Scientist: One arginine, in a loop leading into a strand, touches more residues of our starting minibinder than anything else on the target, a bacterial YgjP-like metallopeptidase domain-containing protein.

The target is MQIEINKSRNRQRTVSAKVVGETIQISAPQNIPDEKLKEIIENLRSRIEKRTKKRDLTSDTNLQAIVQNLNEKYFEGEIEVQSIEYSTNQDKIFGCCTYREKRIRISHRLATMPTWVRDYVIIHEMAHIIEPNHSKSFWGLVNRYPLTERARGYLIAKGATEEEF

The starting binder is MSEELDRLEEEFLEALDNAESGSDYDRAFARVAERIDEIAGGDEPYVYQYFIEPWPDPSEASPEELEANRREIAEVKEEILEVIRELRAQ

The predicted pose of the binder on its target:
Amino acid sequence: MQIEINKSRNRQRTVSAKVVGETIQISAPQNIPDEKLKEIIENLRSRIEKRTKKRDLTSDTNLQAIVQNLNEKYFEGEIEVQSIEYSTNQDKIFGCCTYREKRIRISHRLATMPTWVRDYVIIHEMAHIIEPNHSKSFWGLVNRYPLTERARGYLIAKGATEEEF
Amino acid sequence: MSEELDRLEEEFLEALDNAESGSDYDRAFARVAERIDEIAGGDEPYVYQYFIEPWPDPSEASPEELEANRREIAEVKEEILEVIRELRAQ
């Protein structure tokens, strides 16, 4: 986690922080005591670490449960998923399905996105087990999820192509 | 989410408009930061607010202090509105 500190004359009483990717961007008073700033950074680092750890544990340990839930809700329990896992090898795509082996891999980047976006990507790859191509039948399956269009818009803003997701 | 972000922004702006004390501002900023975290789901852009000194009672502040406080509040407000705009674009 990198830290960028921007000191401002317009600040006397406030420190704010924004997490962008792997960077904590801090805006602080120009005259903030070094010791106080260190205390704030340590507190902030601790809070972020706890949230990331809790979210990672929930996401990593729950993929099987999430698939079961989505399968029941949107596919009547009929899709057989052999395995699902996060992958760091997918920089430009958010998911892929090896449909003959019924294996799903989703981007690690999804762990930091809203759950309704992650759920969409999982639903999208589950549908590929039945429909390998982005056919009309494929979209019929995927559109059972009511947030499909919203999630597609989100992913396009993050670099997905409209045809892929 | 768009409806949540609209409601969040409206509540935030209303809280700032109704603020009469430093504690009102502290609560408004803390609340909106908390809501951004809840809506974004964790690691998305969010704003944490830390206060170094309490806001002075308006009745005890000079006109210069009040104006400096207003400028600082406007800067933090704009930072938060920018985060909300970024979330809408996601």

Colleague: That is target Arg13, and the binder pairs a strand with the one following it. Every structure and outcome here comes from prediction, with no assay behind it.

Scientist: If the binder received p.Glu44Asp, p.Glu75Pro and p.Glu86Asp, would binding suffer?

Colleague: Yes, predicted binding suffers, with no reliable pose. Binder Glu44 only grazes target Val19, but Glu75 and Glu86 form salt bridges with target Arg11 and Lys18. Proline removes a charge and may distort the helix. The start remains the working design.

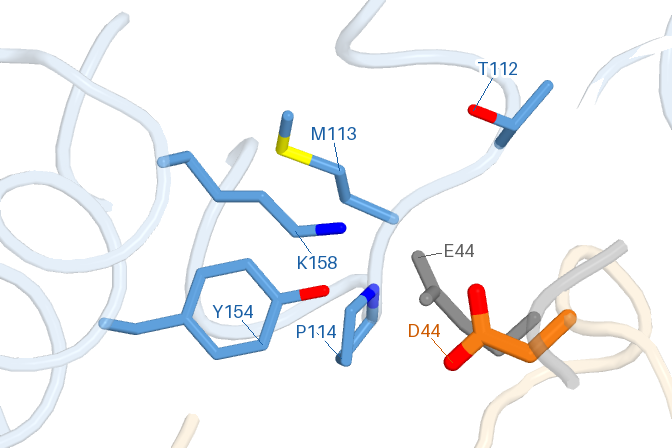
p.Glu44Asp laid onto the earlier pose near target Thr112, Tyr154 and Lys158, with the old side chain gray, the new orange and the target blue. The close-ups each come from a single predicted structure, whose polar contacts are dashed; some don't hold up in repeat predictions, and the text doesn't count them.

Scientist: How would you describe the impact of p.Asp43Gln with p.Tyr48Trp?

Colleague: Negligible in the prediction, so neither is kept. Binder Gln43 trades a salt bridge with target Arg55 for a backbone hydrogen bond to Arg51. Trp48 preserves strand pairing and reaches target Ile40, but loses tyrosine's hydrogen bond to Arg51. Gains and losses may cancel.

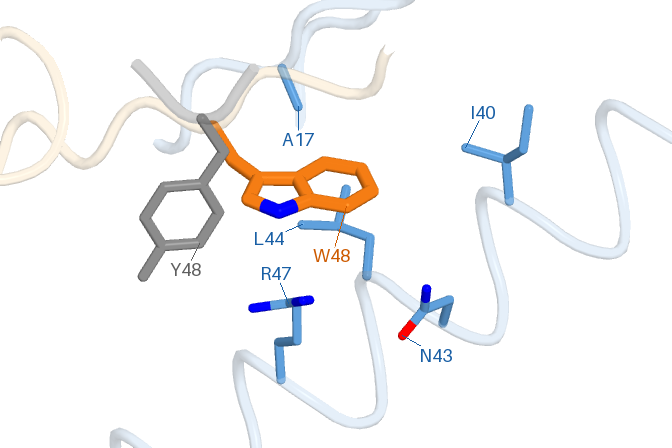
p.Tyr48Trp beside target Ile40, Leu44 and Arg47, with the old binder laid onto the new pose.

Scientist: I only have budget for improvements. Does p.Tyr46His with p.Glu79Gln qualify?

Colleague: It doesn't; predicted binding falls sharply, and the pose is uncertain. Binder Tyr46 lies against target Val19 and Arg51, while Glu79 bridges to Arg11 and hydrogen-bonds with Ser16 and Ser27. Either the smaller ring or the lost charge could be responsible.

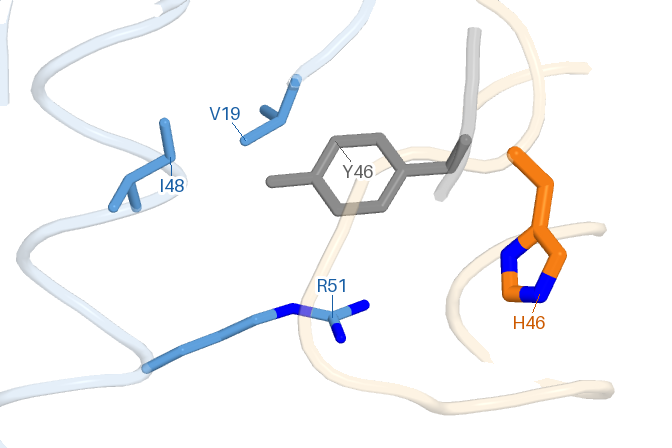
p.Tyr46His near target Val19, Ile48 and Arg51.

Scientist: Claim: p.Tyr50Phe with p.Glu72Ala binds about as well as the working design. True or false?

Colleague: False; it is predicted to bind worse and has no dependable pose. Phenylalanine lacks the hydroxyl that binder Tyr50 probably offers target Asn43. Alanine cannot reproduce Glu72's side-chain hydrogen bonds along target Gln12, Arg13 and Thr14.

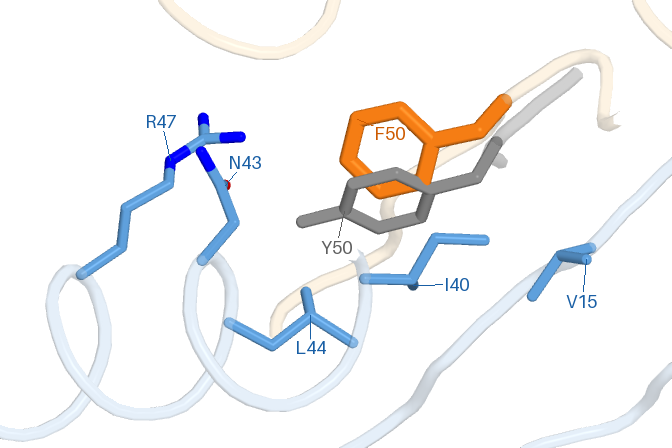
p.Tyr50Phe among target Val15, Ile40, Asn43 and Leu44.

Scientist: Were the binder to carry p.Glu44Gln, p.Val83Gln and p.Glu86Leu, how would it fare?

Colleague: Worse, by prediction, with no trustworthy placement. Binder Val83 packs against target Lys18 and Glu86 pairs with its charge, so disturbing both may matter. The variant also neutralizes loop residue Glu44.

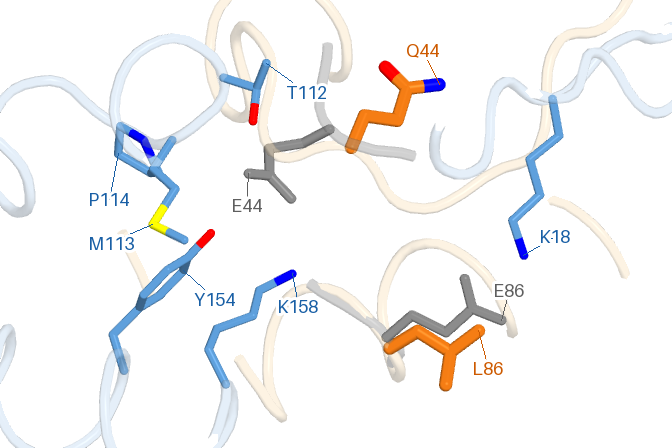
p.Glu44Gln and p.Glu86Leu laid onto the earlier pose, with target Lys18, Thr112 and Lys158.

Scientist: Tell me if p.Val32Ala with p.Asp43Glu compromises binding.

Colleague: It doesn't; predicted binding strengthens, and this becomes the working design. The contacts hardly explain it. Binder position 32 has no steady contact either way, Glu43 drops the salt bridge to target Arg55, and Ile52 picks up target Lys36.

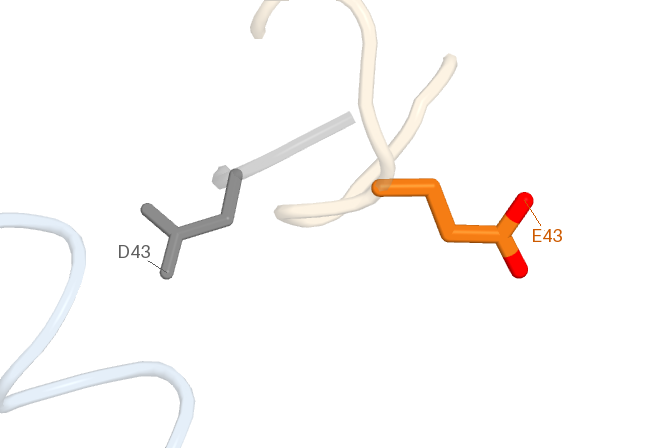
p.Asp43Glu, with the old binder laid onto the new pose and no target residue close enough to draw.

Scientist: Would binding suffer with p.Asp37Gln, p.Tyr46Val and p.Glu72Arg?

Colleague: Yes, severely, the prediction says, leaving no credible pose. Binder Asp37's charge and Tyr46's ring both engage target Arg51, and both disappear. Arg72 would also bring positive charge toward target Arg11 and Arg13, plausibly repelling them.

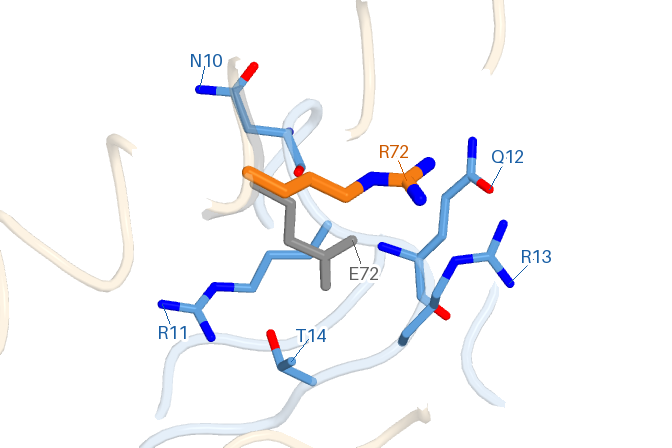
p.Glu72Arg laid onto the earlier pose beside target Asn10 through Thr14.

Scientist: What is the impact of p.Glu44Thr, p.Glu53Val, p.Glu72His and p.Glu75Asp?

Colleague: Negative, most likely, in the model. Binder Glu44 now touches target Val20 and Gly21, and threonine loses both. Val53 gives up the Arg13 salt bridge, and His72 keeps only part of glutamate's hydrogen bonding. Asp75 still pairs with target Arg11 but loses hydrogen bonds to Ser8 and Asn10.

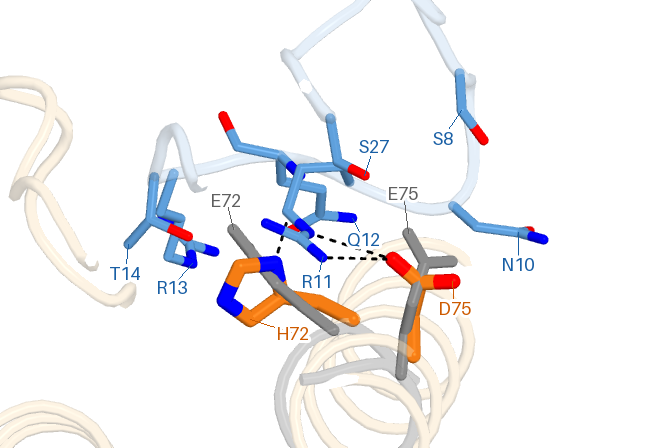
p.Glu72His and p.Glu75Asp along target Ser8 and Asn10 through Thr14.

Scientist: Does p.Gly42Ala with p.Pro54Ile, p.Glu75Asp and p.Glu79Leu earn a place in the budget?

Colleague: No, computed binding goes down. Binder Ala42 gains packing on target Arg55, but Ile54 loses the backbone hydrogen bond to Arg13. Asp75 again misses target Ser8 and Asn10, while Leu79 gives up the bonds to Arg11, Ser16 and Ser27. This polar patch seems to prefer long acidic side chains.

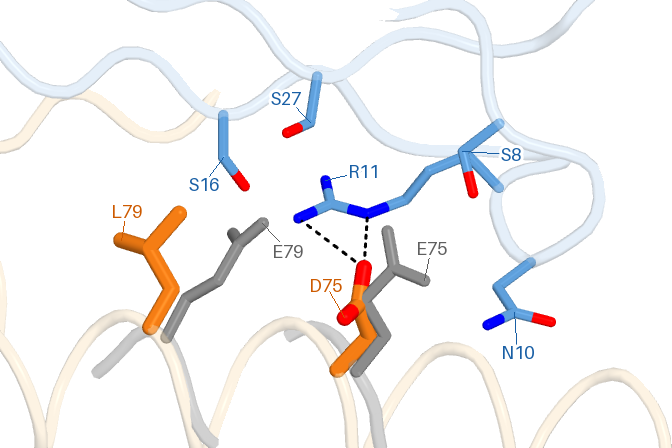
p.Glu75Asp and p.Glu79Leu facing target Ser8, Asn10, Arg11, Ser16 and Ser27.

Scientist: True or false: p.Gly42Pro, p.Glu44Pro and p.Gln49Ile together leave binding about equal?

Colleague: False; the variant is predicted to bind better and becomes the working design. Binder Pro42 rests on target Arg55, and Pro44 spreads over Val19, Val20 and Gly21. The prolines may stiffen the loop in a fitting shape. Ile49 loses a hydrogen bond to target Ser16, though isoleucine generally suits strands. No single replacement can take the credit.

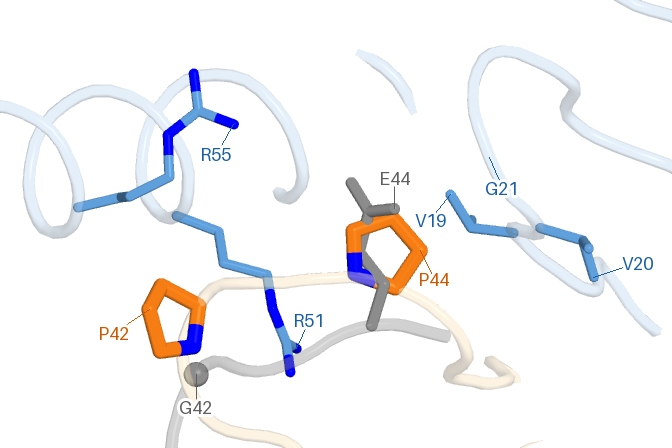
p.Glu44Pro and p.Gly42Pro near target Val19, Val20, Gly21, Arg51 and Arg55.

Scientist: How would the binder fare with p.Ile49Lys and p.Glu72Arg?

Colleague: Far worse, by prediction, with no convincing pose. Binder Ile49 only brushes target Val15 and Ser16, whereas Glu72 hydrogen-bonds to the backbone from Gln12 to Thr14. Arginine cannot accept those bonds, and both replacements add positive charge near an already basic surface.

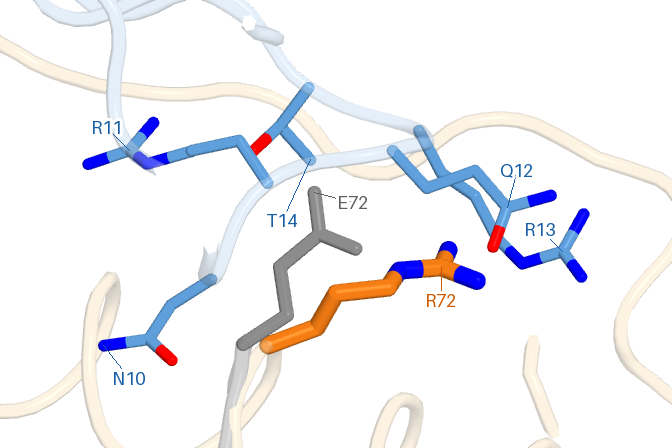
p.Glu72Arg laid onto the working design's pose at target Asn10 through Thr14.

Scientist: Is binding compromised by p.Met1Pro, p.Ile52Leu, p.Val76Leu and p.Glu86Leu?

Colleague: No, it is predicted to strengthen, and all four enter the working design. Binder Pro1 makes no steady contact. Leu52 keeps its backbone pairing and exchanges target Lys36 for Thr14. Leu76 and Leu86 turn glancing contacts into packing, on target Arg11 and Thr14, and on Val20, respectively. Leu86 also appeared in a weaker variant, but binder Glu82 has since taken over the Lys18 salt bridge, perhaps freeing position 86.

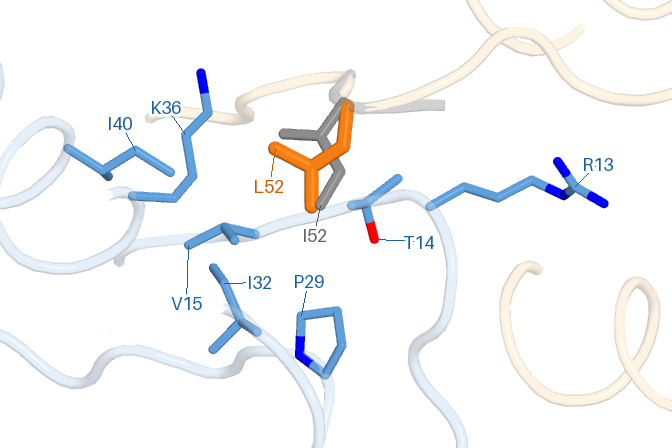
p.Ile52Leu among target Arg13, Thr14, Val15 and Pro29, with the old binder laid onto the new pose.

Scientist: Would binding suffer from p.Tyr46Arg, p.Tyr50His, p.Pro54Leu and p.Glu72Gln?

Colleague: Yes, predicted binding suffers badly. Backbone pairing survives, as does position 54's bond to target Arg13. But binder Arg46 puts like charge beside target Arg51, His50 loses Asn43, and neutral Gln72 retains only some of the loop hydrogen bonds.

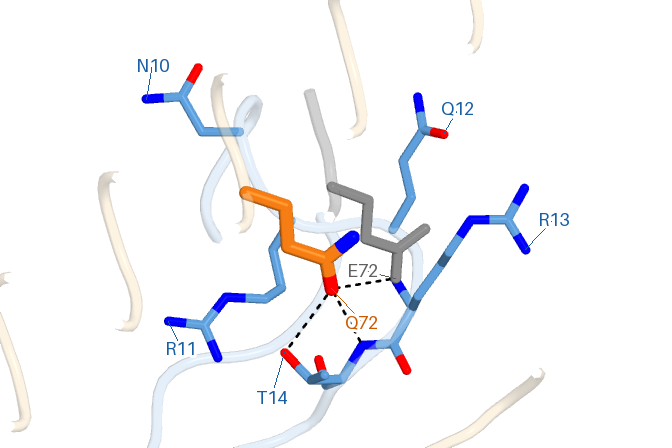
p.Glu72Gln against target Asn10 through Thr14.

Scientist: How would you describe the impact of p.Gly41Arg, p.Glu75Tyr and p.Leu86Ser?

Colleague: Strongly negative, the model suggests. Binder Arg41 loses glycine's backbone hydrogen bond to target Arg51. Tyr75 packs on target Asn10 but forfeits the Arg11 salt bridge and the hydrogen bonds, and Ser86 lets go of Val20.

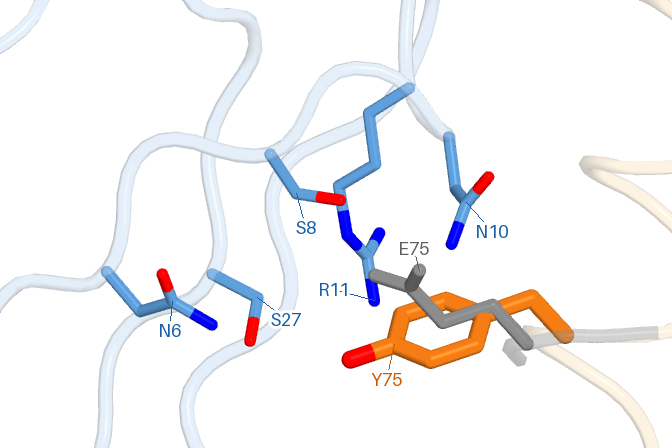
p.Glu75Tyr near target Ser8, Asn10 and Arg11.

Scientist: Does p.Phe29Leu with p.Ala74Glu qualify as an improvement?

Colleague: It doesn't; predicted binding is flat, so neither is kept. Both positions lie in binder helices and make no steady target contact, before or after.

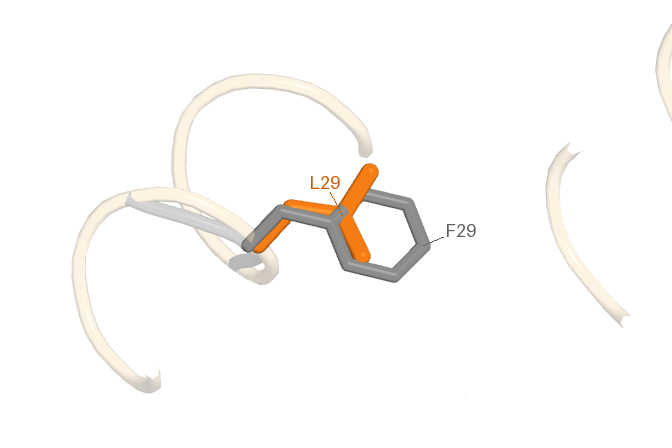
p.Phe29Leu, with the old binder laid onto the new pose and no target residue near enough to show.

Scientist: Which design comes out best overall?

Colleague: The one carrying p.Met1Pro, p.Val32Ala, p.Gly42Pro, p.Asp43Glu, p.Glu44Pro, p.Gln49Ile, p.Ile52Leu, p.Val76Leu and p.Glu86Leu. It is predicted to bind far better than the start, with a confident interface in which binder Glu43 does bridge to target Arg55.

Its sequence is PSEELDRLEEEFLEALDNAESGSDYDRAFARAAERIDEIAGPEPPYVYIYFLEPWPDPSEASPEELEANRREIAELKEEILEVIRLLRAQ

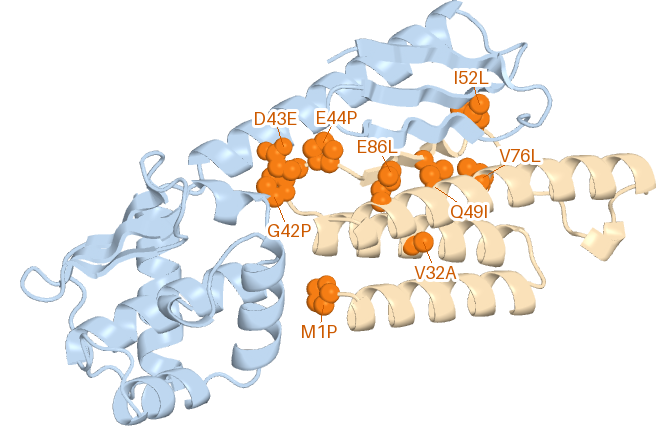
The final complex, target pale blue and binder pale orange, with side chains that differ from the start as orange spheres.

Scientist: So what does this target want from a binder?

Colleague: The predictions favor a strand whose positions 46, 48, 50 and 52 pair with target Val19, Ala17, Val15 and Arg13. They favor tyrosines at 46 and 50, with an aromatic ring at 48. Acidic residues should meet the target's basic ones: binder Asp37 at Arg51, Glu53 at Arg13, Glu75 and Glu79 at Arg11, and Glu82 at Lys18, with Glu72 holding the loop backbone. Prolines at 42 and 44 and leucines at 52, 76 and 86 supply the favored packing.

Replacements always came in groups, so individual roles remain inferences. Still, the predictions argue against positive charge near the target's arginines, against giving up Tyr46 or Tyr50, and against shortening or neutralizing the glutamates at 72, 75 and 79.